Fitting a nanobody to a bacterial pyridoxamine 5'-phosphate oxidase domain

A tryptophan on a strand near the start of the target chain is the landmark of this site, with a second tryptophan just before it. The target is a bacterial pyridoxamine 5'-phosphate oxidase N-terminal domain-containing protein, and the binder is a nanobody (VHH). All structures and outcomes here are computed, and none has been checked by experiment.

Target sequence: MAPGWAWIEKELWCATYEATDKVAQLRKVPYAEYCFCNKDGLHVRIAGGCTISSDNADKLRLYEANAGLKDHIDDPALPEYVVIRLKPESIRLMNPPDLAYQNIKPE

Starting nanobody: QVQLVESGGGLVQPRGSLRLSCAASGFIMEFIVVSWYRQAPGKEREMVSTILLIGDNTNYSDSVKGRFTISRDNAKNTVYLHMNSLKPEDTAVYYCNAFSPESEPWGQGTQVTVSS

Folding the sequences together gives this model.
């Protein structure tokens, strides 16, 4: 499943389903690290504390910010749709040809 | 699918300046990073500059540090590359790339030529 995400108010917001192992794990330990890599070797790691929101305003806001979500979610008010809100505490960026991560302080 | 269109390239004299634009057909904030790459004839494509779209954090290759500045205008869904103190070695086709887990579009490229 392609992730539905967006930058909203300096946080990384991601659409997911309430009944998933990821949500259950985050409700126990509300911390995650996302790793994004492209085919040219760019690596971005974003880590921080998470909250899980079922607020319809948050759900609608993400739904409008990520046009691709409309292909997966017909109604943003569906109760199984929830939003993971990650506040970045650590961002690490590696850009080829430099093979070392650069630490970037979140604002 | 979001499309990227570069513009602003051209012929410029050494020590001159250009501003490249990378305009997105959709919301630029659907992406994690936007990068400028360049490819000179007979060379491998190389990263020039990257902007992380949260917090406006930027990175530059050593060859352009202090001369180039990447920036963005979210209202216009556009990322810029401000190029100053241009050298003949900067002659290349410049490409805009955006990256997200969902897609990684590339622009068509814009030619920058710095006369020798």
């Amino acid at each position: 499943m392609a992730p539905g995400w967006a930058w909203i108010e300096k946080e990384l917001w991601c659409a997911t389903y309430e009944a998933t192992d990821k949500v259950a794990q985050l409700r126990k330990v509300p911390y995650a690290e996302y790793c994004f890599c492209n085919k040219d070797g760019l690596h971005v790691r974003i880590a921080g504390g998470c909250t899980i929101s079922s607020d319809n305003a948050d759900k609608l806001r993400l739904y409008e910010a990520n046009a691709g979500l409309k292909d997966h979610i017909d109604d943003p008010a569906l109760p199984e749709y929830v939003v993971i809100r990650l506040k970045p505490e650590s961002i690490r960026l590696m850009n080829p040809p430099d093979l070392a991560y650069q630490n970037i302080k979140p604002e | 699918q979001v499309q990227l269109v570069e513009s602003g390239g051209g012929l410029v004299q050494p020590r001159g300046s250009l501003r490249l634009s990378c305009a997105a057909s959709g919301f630029i904030m659907e992406f994690i990073v936007v990068s400028w790459y360049r490819q000179a004839p007979g060379k491998e494509r190389e990263m020039v500059s990257t902007i992380l779209l949260i917090g406006d954090n930027t990175n530059y290759s050593d060859s352009v540090k202090g001369r180039f500045t990447i920036s963005r205008d979210n209202a216009k869904n556009t990322v810029y590359l401000h190029m100053n103190s241009l050298k003949p070695e900067d002659t290349a086709v410049y490409y805009c790339n955006a990256f997200s887990p969902e897609s990684e579009p590339w622009g068509q490229g814009t030619q920058v030529t710095v006369s020798s």

Numbering runs sequentially along each chain and follows no antibody scheme. The landmark is the target's Trp7. In the starting model, the binder's CDR1 loop lies against it, with Ile32 also touching the target's Trp5, Phe36 and Val44. CDR2 reaches the target's Ile91 and Ile104, while CDR3 covers its Trp5 and the stretch from Phe36 to Asn38. Each step mutates the current lead, initially the starting nanobody, and is judged against it.

Step 1. What happens with Glu30→Arg in CDR1 and Ile54→Asn in CDR2?

Prediction: The variant outperforms the start in silico by a wide margin and becomes the current lead. Glu30 hydrogen-bonded to the backbone of the target's Ala67, whereas Arg30 rests against the target's Asn66 and bonds to it. Ile54 touched the target's Trp7, Lys10, Glu11 and Pro88; Asn54, more polar and perhaps better suited to that partly charged edge, keeps only Trp7. The binder's Met29 and Ile32 also gain backbone hydrogen bonds with Trp7. Neither mutation can be credited alone.

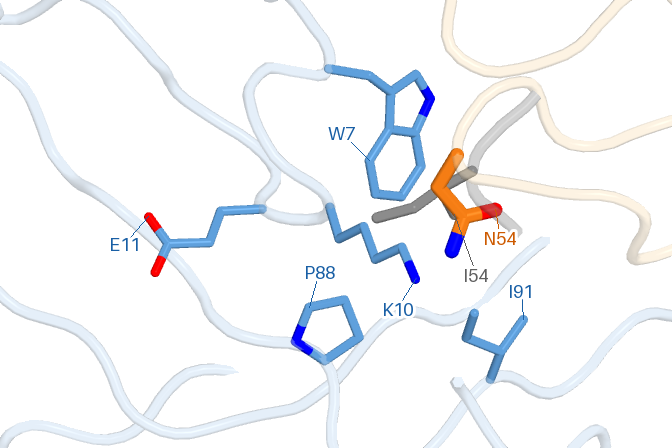
Ile54→Asn near the target's Trp7, Lys10 and Glu11, with the old side chain gray, the new one orange and target residues blue. These views use one predicted model apiece and draw its polar contacts as dashes; a bond that most other predictions lack is treated as absent in the text.

Step 2. How does Phe99→Trp in CDR3 fare?

Prediction: It draws about level in silico and is not kept. Phe99 lay along the target's Phe36, Cys37 and Asn38, while the larger ring meets Phe36, Leu42 and Val44. The binder repositions, gaining contact with the target's Leu93 but losing its Met29 backbone bond and Arg30 side-chain bond. Gains and losses appear to cancel.

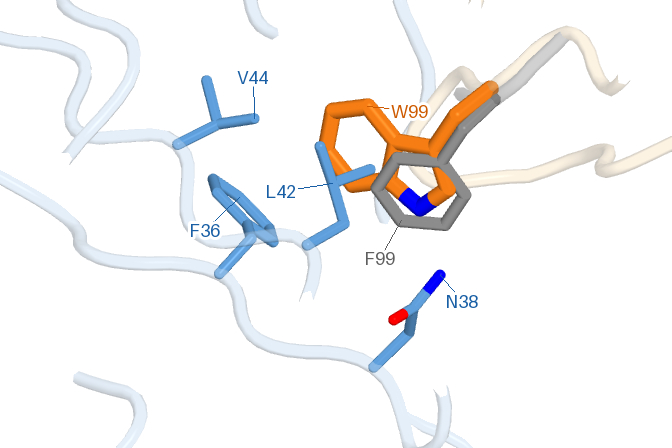
Phe99→Trp near the target's Phe36, Asn38, Leu42 and Val44, with the old binder overlaid on the new pose.

Step 3. What does Leu53→Thr in CDR2 do?

Prediction: It underperforms badly in silico. Leu53 only grazed the target's Trp7, and threonine hydrogen-bonds to it. However, the binder settles differently, and the bonds from its Met29 to Trp7 and its Arg30 to the target's Asn66 disappear. A new hydrogen bond may be a poor trade when it disturbs existing ones.

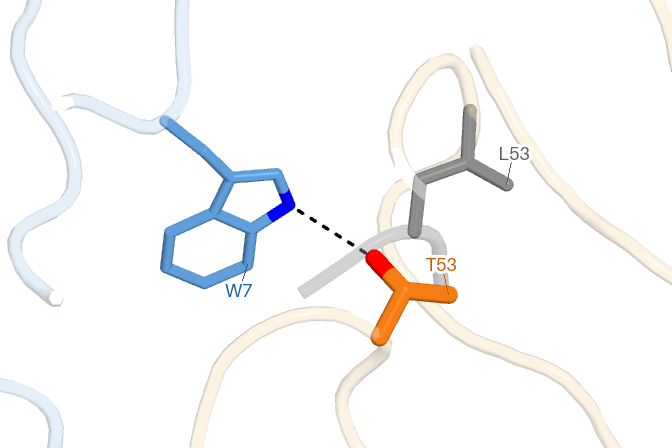
Leu53→Thr beside the target's Trp7.

Step 4. How does Arg30→Asn compare?

Prediction: The current lead outperforms it in silico. Asn30 still touches the target's Asn66 but makes no hydrogen bond, plausibly because it lacks arginine's reach. The binder's framework residue Tyr37 also loses its contacts with the target's Asn38 and Asp40.

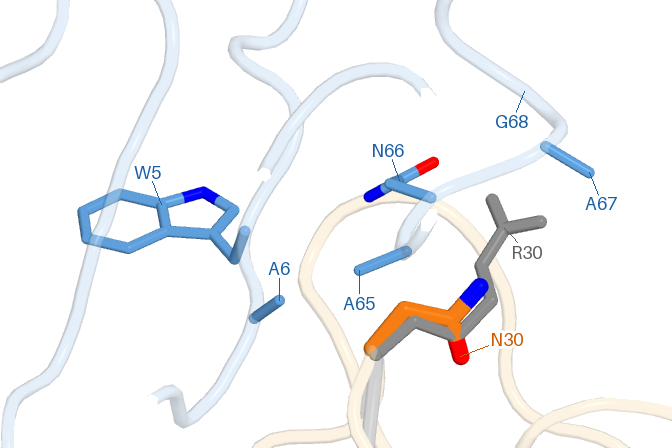
Arg30→Asn near the target's Ala65, Asn66 and Ala67.

Step 5. What follows from Arg30→Leu, Ile32→Leu and, in CDR2, Asn59→His?

Prediction: The combination heavily underperforms in silico. Leu30 touches the target's Asn66, but its side chain cannot hydrogen-bond. Leu32 keeps the backbone bond to the target's Trp7 and the contacts with Leu12 and Phe36, while exchanging side-chain contact with Trp5 for Trp7. His59 preserves asparagine's bonds to the target's Asn95 and Gln102. The CDR1 changes look the likelier cause, though this step cannot separate them.

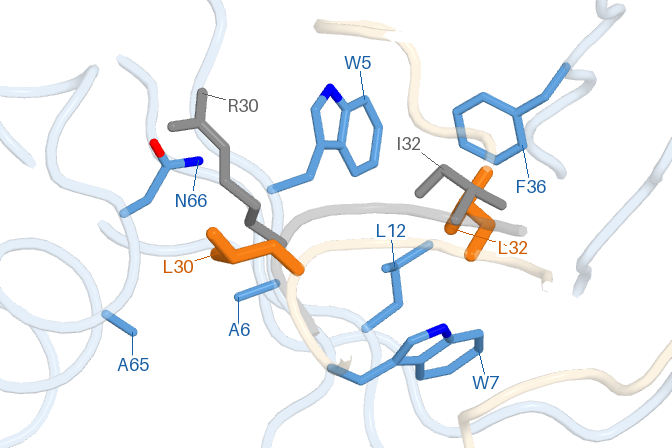
Ile32→Leu and Arg30→Leu near the target's Trp5, Trp7, Phe36 and Asn66.

Step 6. What is the effect of Phe99→Ala?

Prediction: Alanine underperforms in silico. Its methyl group hardly reaches the target's Asn38 and leaves Phe36 and Cys37 without the ring's cover. A new bond from the binder's Asn97 to Asn38 does not compensate. Since tryptophan holds level here, the position seems to need some nonpolar bulk.

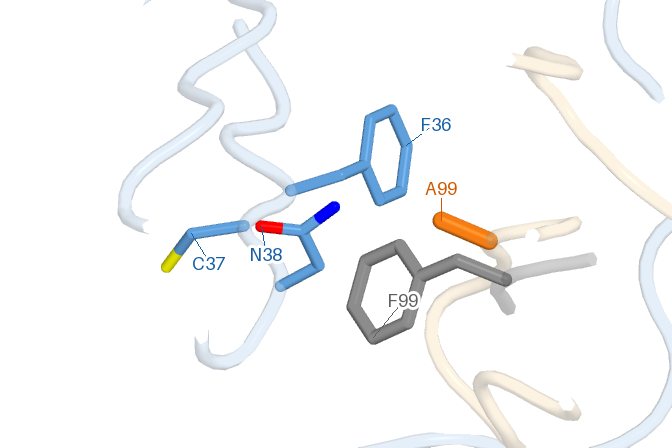
Phe99→Ala beside the target's Phe36, Cys37 and Asn38.

Step 7. What about Val33→Pro in CDR1, with Leu52→Phe and Asn54→Asp in CDR2?

Prediction: This variant underperforms severely in silico, and no reliable binding arrangement emerges. In the current lead, Val33 brushes the target's Leu42 and Val44, Leu52 touches its Ile91, and Asn54 its Trp7. Proline removes a backbone hydrogen-bond donor and aspartate puts a charge beside an aromatic ring. Either might hurt, but there are no new contacts to show it.

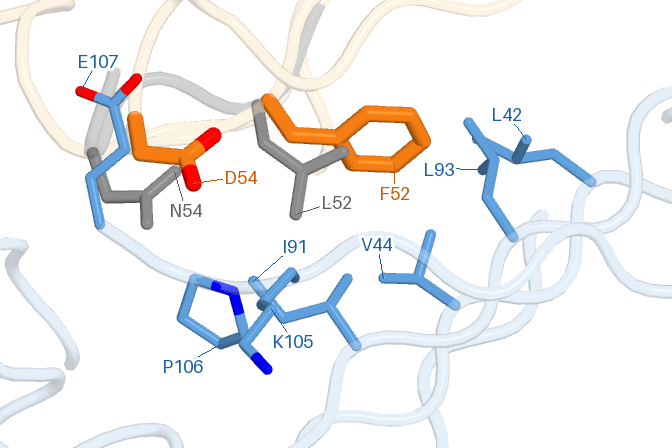
Leu52→Phe and Asn54→Asp overlaid on the earlier pose, near the target's Val44, Ile91 and Leu93.

Step 8. How do Ile32→Arg, Leu52→Arg and Asn54→Asp fare together?

Prediction: They too fall far behind the current lead in silico, and the binder cannot be placed with confidence. Ile32 sat among the target's Trp5, Leu12 and Phe36, Leu52 against its Ile91, and Asn54 against its Trp7. Each mutation brings a charge to a largely nonpolar surface, where shedding water is probably costly.

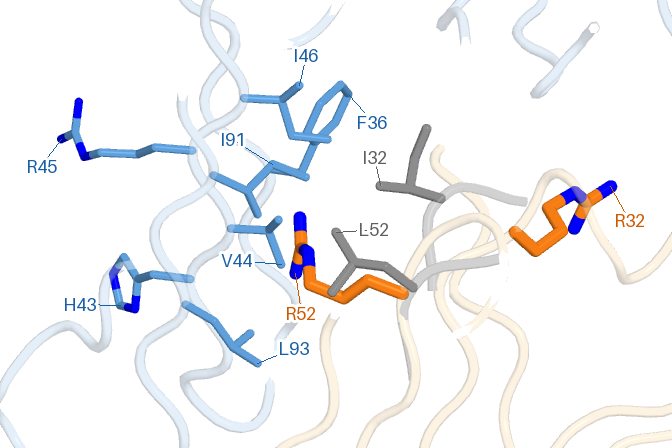
Ile32→Arg and Leu52→Arg overlaid on the earlier pose, near the target's Phe36, Val44 and Ile91.

Step 9. What comes of Ile32→Leu with Glu102→Leu in CDR3?

Prediction: The pair underperforms by a large margin in silico and yields no dependable complex. Glu102 hydrogen-bonded to the target's Asn66 and Trp5 backbone, which leucine's side chain cannot do. Leu32 also changes the branching of the side chain lodged against the target's Phe36. The share of each is unresolved.

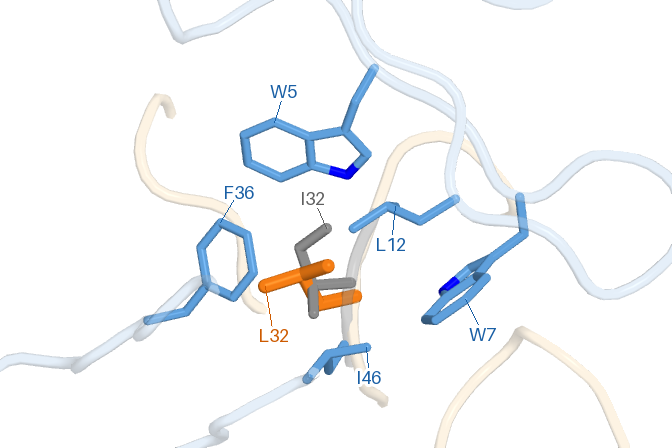
Ile32→Leu among the target's Trp5, Trp7, Leu12 and Phe36.

Step 10. What does Ile32→Phe do by itself?

Prediction: It drastically underperforms in silico, with the docking left uncertain. Phenylalanine is nonpolar like isoleucine, but larger and flat. The space between the target's Trp5, Leu12 and Phe36 therefore seems to select for shape as well as hydrophobicity.

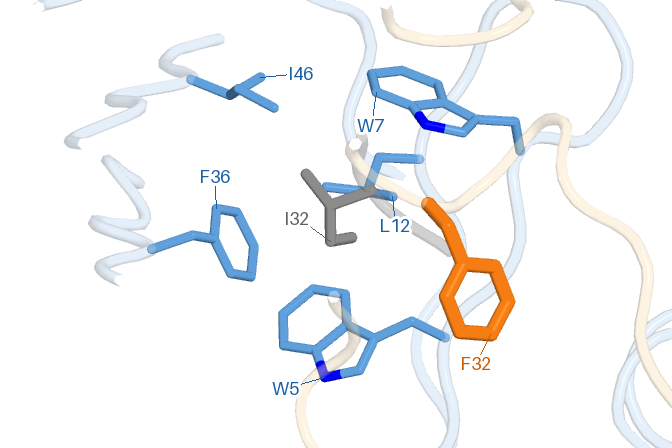
Ile32→Phe overlaid on the earlier pose, among the target's Trp5, Trp7, Leu12 and Phe36.

Step 11. How does Arg30→Lys work out with Pro101→His in CDR3?

Prediction: The current lead far outperforms this variant in silico. Lys30 keeps the positive charge and touches the target's Asn66, yet loses the hydrogen bond. His101 meets the target's Trp5 and Phe36 as proline did, but may leave the loop less rigid. The contacts alone do not account for so large a drop.

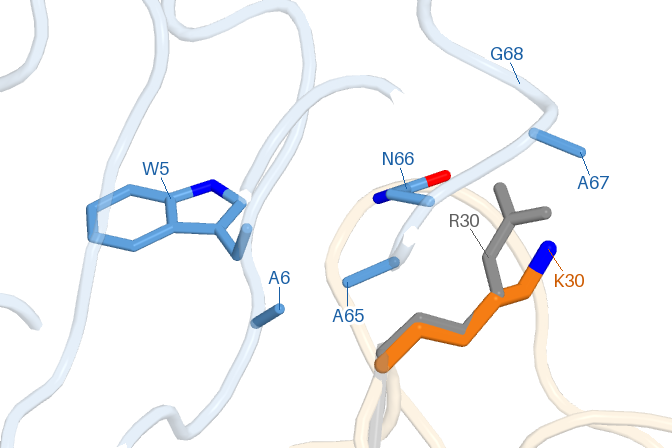
Arg30→Lys near the target's Ala65, Asn66 and Ala67.

Step 12. What is the result of Thr58→Ala in CDR2?

Prediction: It outperforms the current lead in silico and takes its place. Thr58 only skimmed the target's Ile104, and alanine has no lasting target contact. The binder's Leu52 now reaches Ile104, while its Ile32 loses the target's Leu12. The loop may settle more comfortably, but the contacts offer no clear explanation.

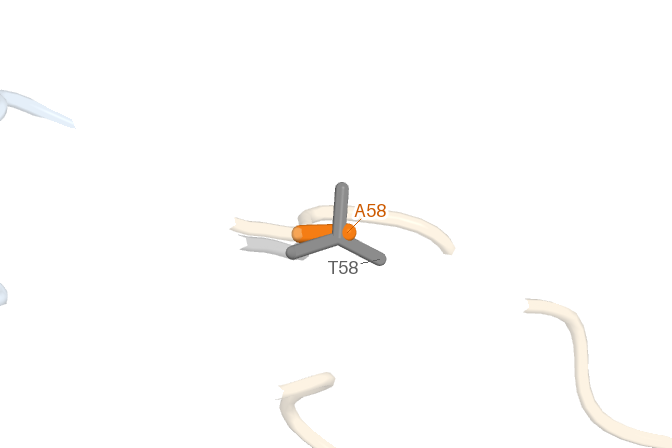
Thr58→Ala, with no target residue near enough to be drawn.

Step 13. What happens with Ile32→Lys and Leu53→Asn?

Prediction: In silico the variant underperforms sharply, and no trustworthy placement is found. Lysine brings a charge where Ile32 met the target's Trp5 and Phe36. Asparagine makes position 53, at the fringe of the target's Trp7, polar, as threonine did in step 3. Both are plausible liabilities.

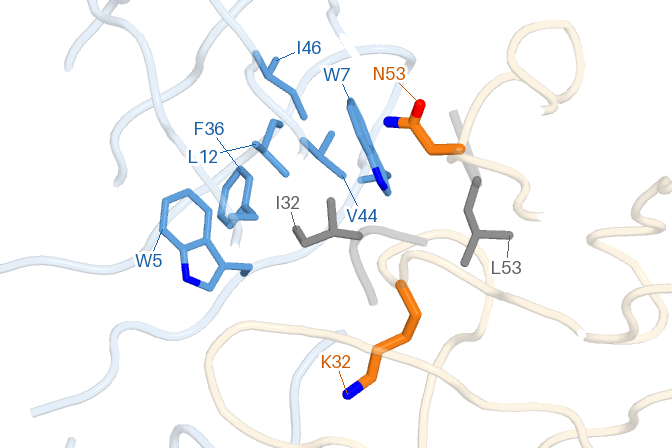
Ile32→Lys and Leu53→Asn overlaid on the earlier pose, near the target's Trp5, Trp7 and Phe36.

Step 14. How does Phe27→Ala in CDR1 compare?

Prediction: It underperforms greatly in silico. Phe27 leaned on the target's Ala65, which alanine no longer reaches. Farther away, the binder's Asp56 and Asn59 lose hydrogen bonds to the target's Glu107 and Asn95, respectively. Bulk at position 27 may support CDR1 and so help seat the whole binder.

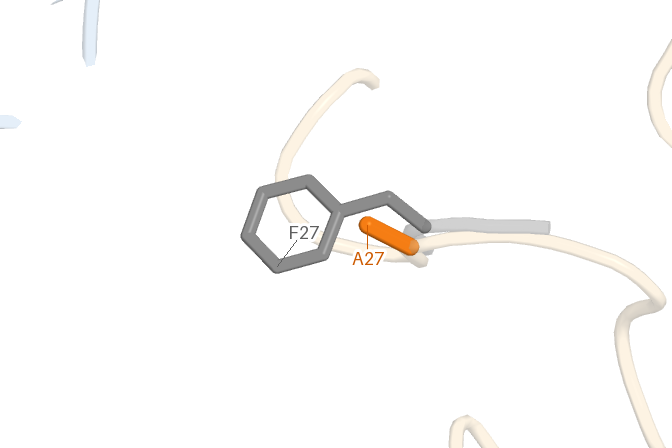
Phe27→Ala with the old binder overlaid on the new pose and no target residue close enough to show.

Step 15. What do Asp56→Glu in CDR2 and Glu104→Leu in CDR3 bring?

Prediction: Together they underperform by a long way in silico. Asp56 made a backbone bond to the target's Glu107 despite their like charges, and Glu56 scarcely meets it. Leu104 removes a like-charge pairing with the target's Asp40 but also gives up the bond to Asn38. The salt bridge from the binder's Arg45 to Asp40 goes too. The lost contacts seem to outweigh any relief from repulsion.

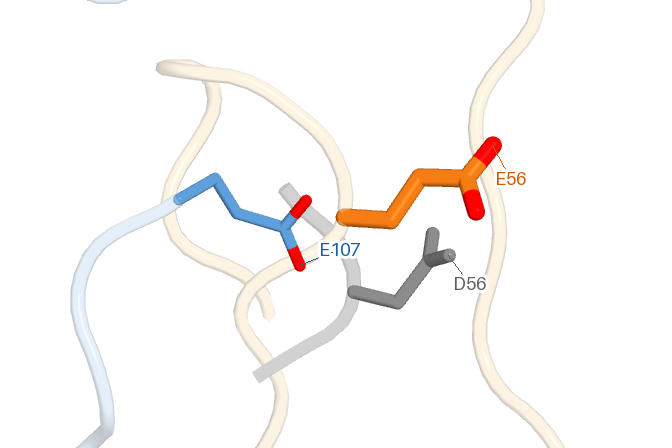
Asp56→Glu beside the target's Glu107.

Step 16. How do Phe27→Leu, Asn59→Tyr and Phe99→Leu fare?

Prediction: The trio outperforms the current lead in silico and is carried forward. Leu27 keeps contact with the target's Ala65, and Leu99 with its Phe36, Cys37 and Asn38, suggesting that neither position needs a ring. Tyr59 gives up asparagine's hydrogen bonds and lies across the target's Leu93, Asn95 and Gln102. The binder's Ile32 regains the target's Leu12, although its Glu104 loses the bond to Asn38. The gain belongs to the set as a whole.

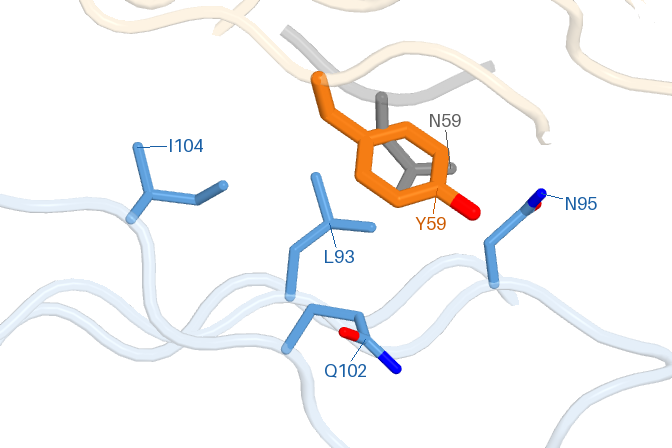
Asn59→Tyr against the target's Leu93, Asn95 and Gln102.

Step 17. What does Leu52→Phe do alone?

Prediction: It roughly ties in silico, so Leu52 stays. Leucine touched the target's Trp7 and Ile91; the ring leaves Trp7 and spreads over Val44, Ile91, Leu93 and Ile104, while the binder's Val33 loses Val44. More contact brings no evident benefit, but the tie suggests that this mutation was not the main problem in step 7.

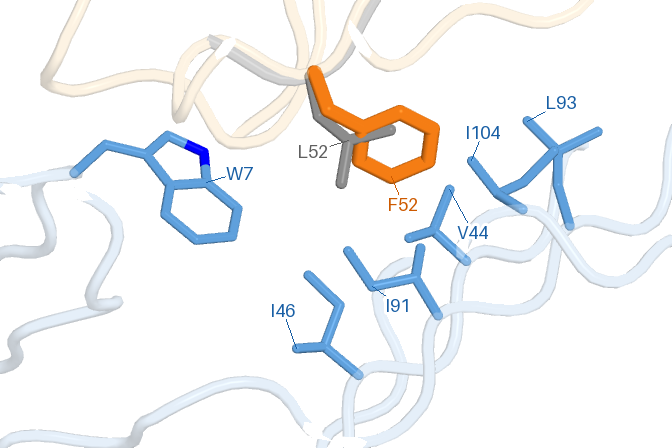
Leu52→Phe among the target's Trp7, Val44, Ile91, Leu93 and Ile104.

Step 18. What follows from Arg30→His and Tyr59→Phe?

Prediction: This pair underperforms in silico and is set aside. His30 touches the target's Asn66 without bonding to it. Phe59, lacking the hydroxyl, keeps the target's Leu93 and Gln102 but loses Asn95. The binder's Phe31 and Glu102 also lose bonds to the target's Trp7 and Trp5, respectively. Either mutation could contribute.

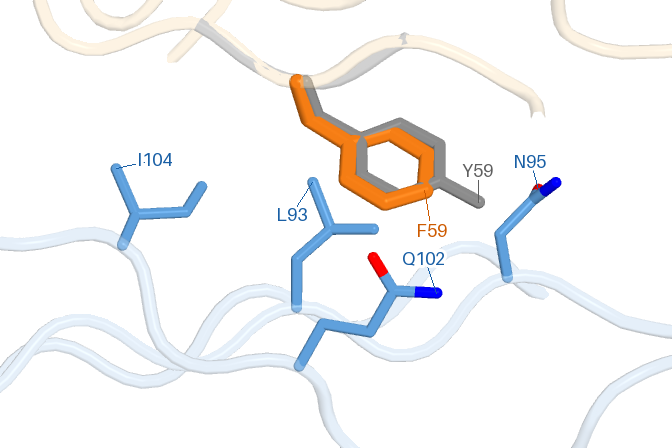
Tyr59→Phe near the target's Leu93, Asn95 and Gln102.

The best design overall comes from step 16 and carries Phe27→Leu, Glu30→Arg, Ile54→Asn, Thr58→Ala, Asn59→Tyr and Phe99→Leu. It far outperforms the start in silico, and its interface is predicted with confidence.

Final nanobody: QVQLVESGGGLVQPRGSLRLSCAASGLIMRFIVVSWYRQAPGKEREMVSTILLNGDNAYYSDSVKGRFTISRDNAKNTVYLHMNSLKPEDTAVYYCNALSPESEPWGQGTQVTVSS

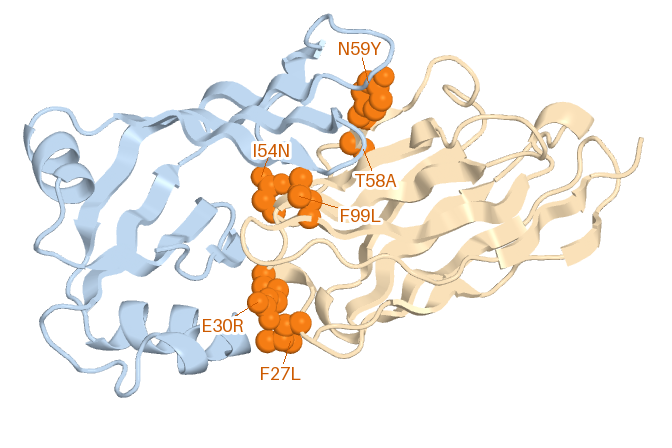
The whole final complex, with the target pale blue, the binder pale orange and the side chains that differ from the start as orange spheres.

What does this target want from a binder? The predictions favor a CDR1 whose backbone, at positions 29, 31 and 32, hydrogen-bonds to the target's Trp7, with Ile32 fitted against the target's Trp5, Leu12 and Phe36. Every variant replacing that isoleucine does far worse, though only phenylalanine is tried alone. At binder position 30 they favor arginine, the only residue tried that bonds to the target's Asn66.

Around that core, the models favor nonpolar side chains at least as large as leucine at binder positions 27, 52 and 99, facing the target's Ala65, Ile91 and Phe36, respectively. They also favor keeping Leu53 and a small alanine at 58. Asn54 beside the target's Trp7 and Tyr59 over its Leu93 appear in successful combinations. At the rim, the best model retains the binder's Glu102 bonds to the target's Gly4, Trp5 and Asn66, and its Arg45 salt bridge to the target's Asp40.

The predictions argue against charges on the nonpolar patch, a ring at binder position 32, alanine at 27 or 99, and new contacts that come at the expense of CDR1's hold on the target's Trp7 and Asn66.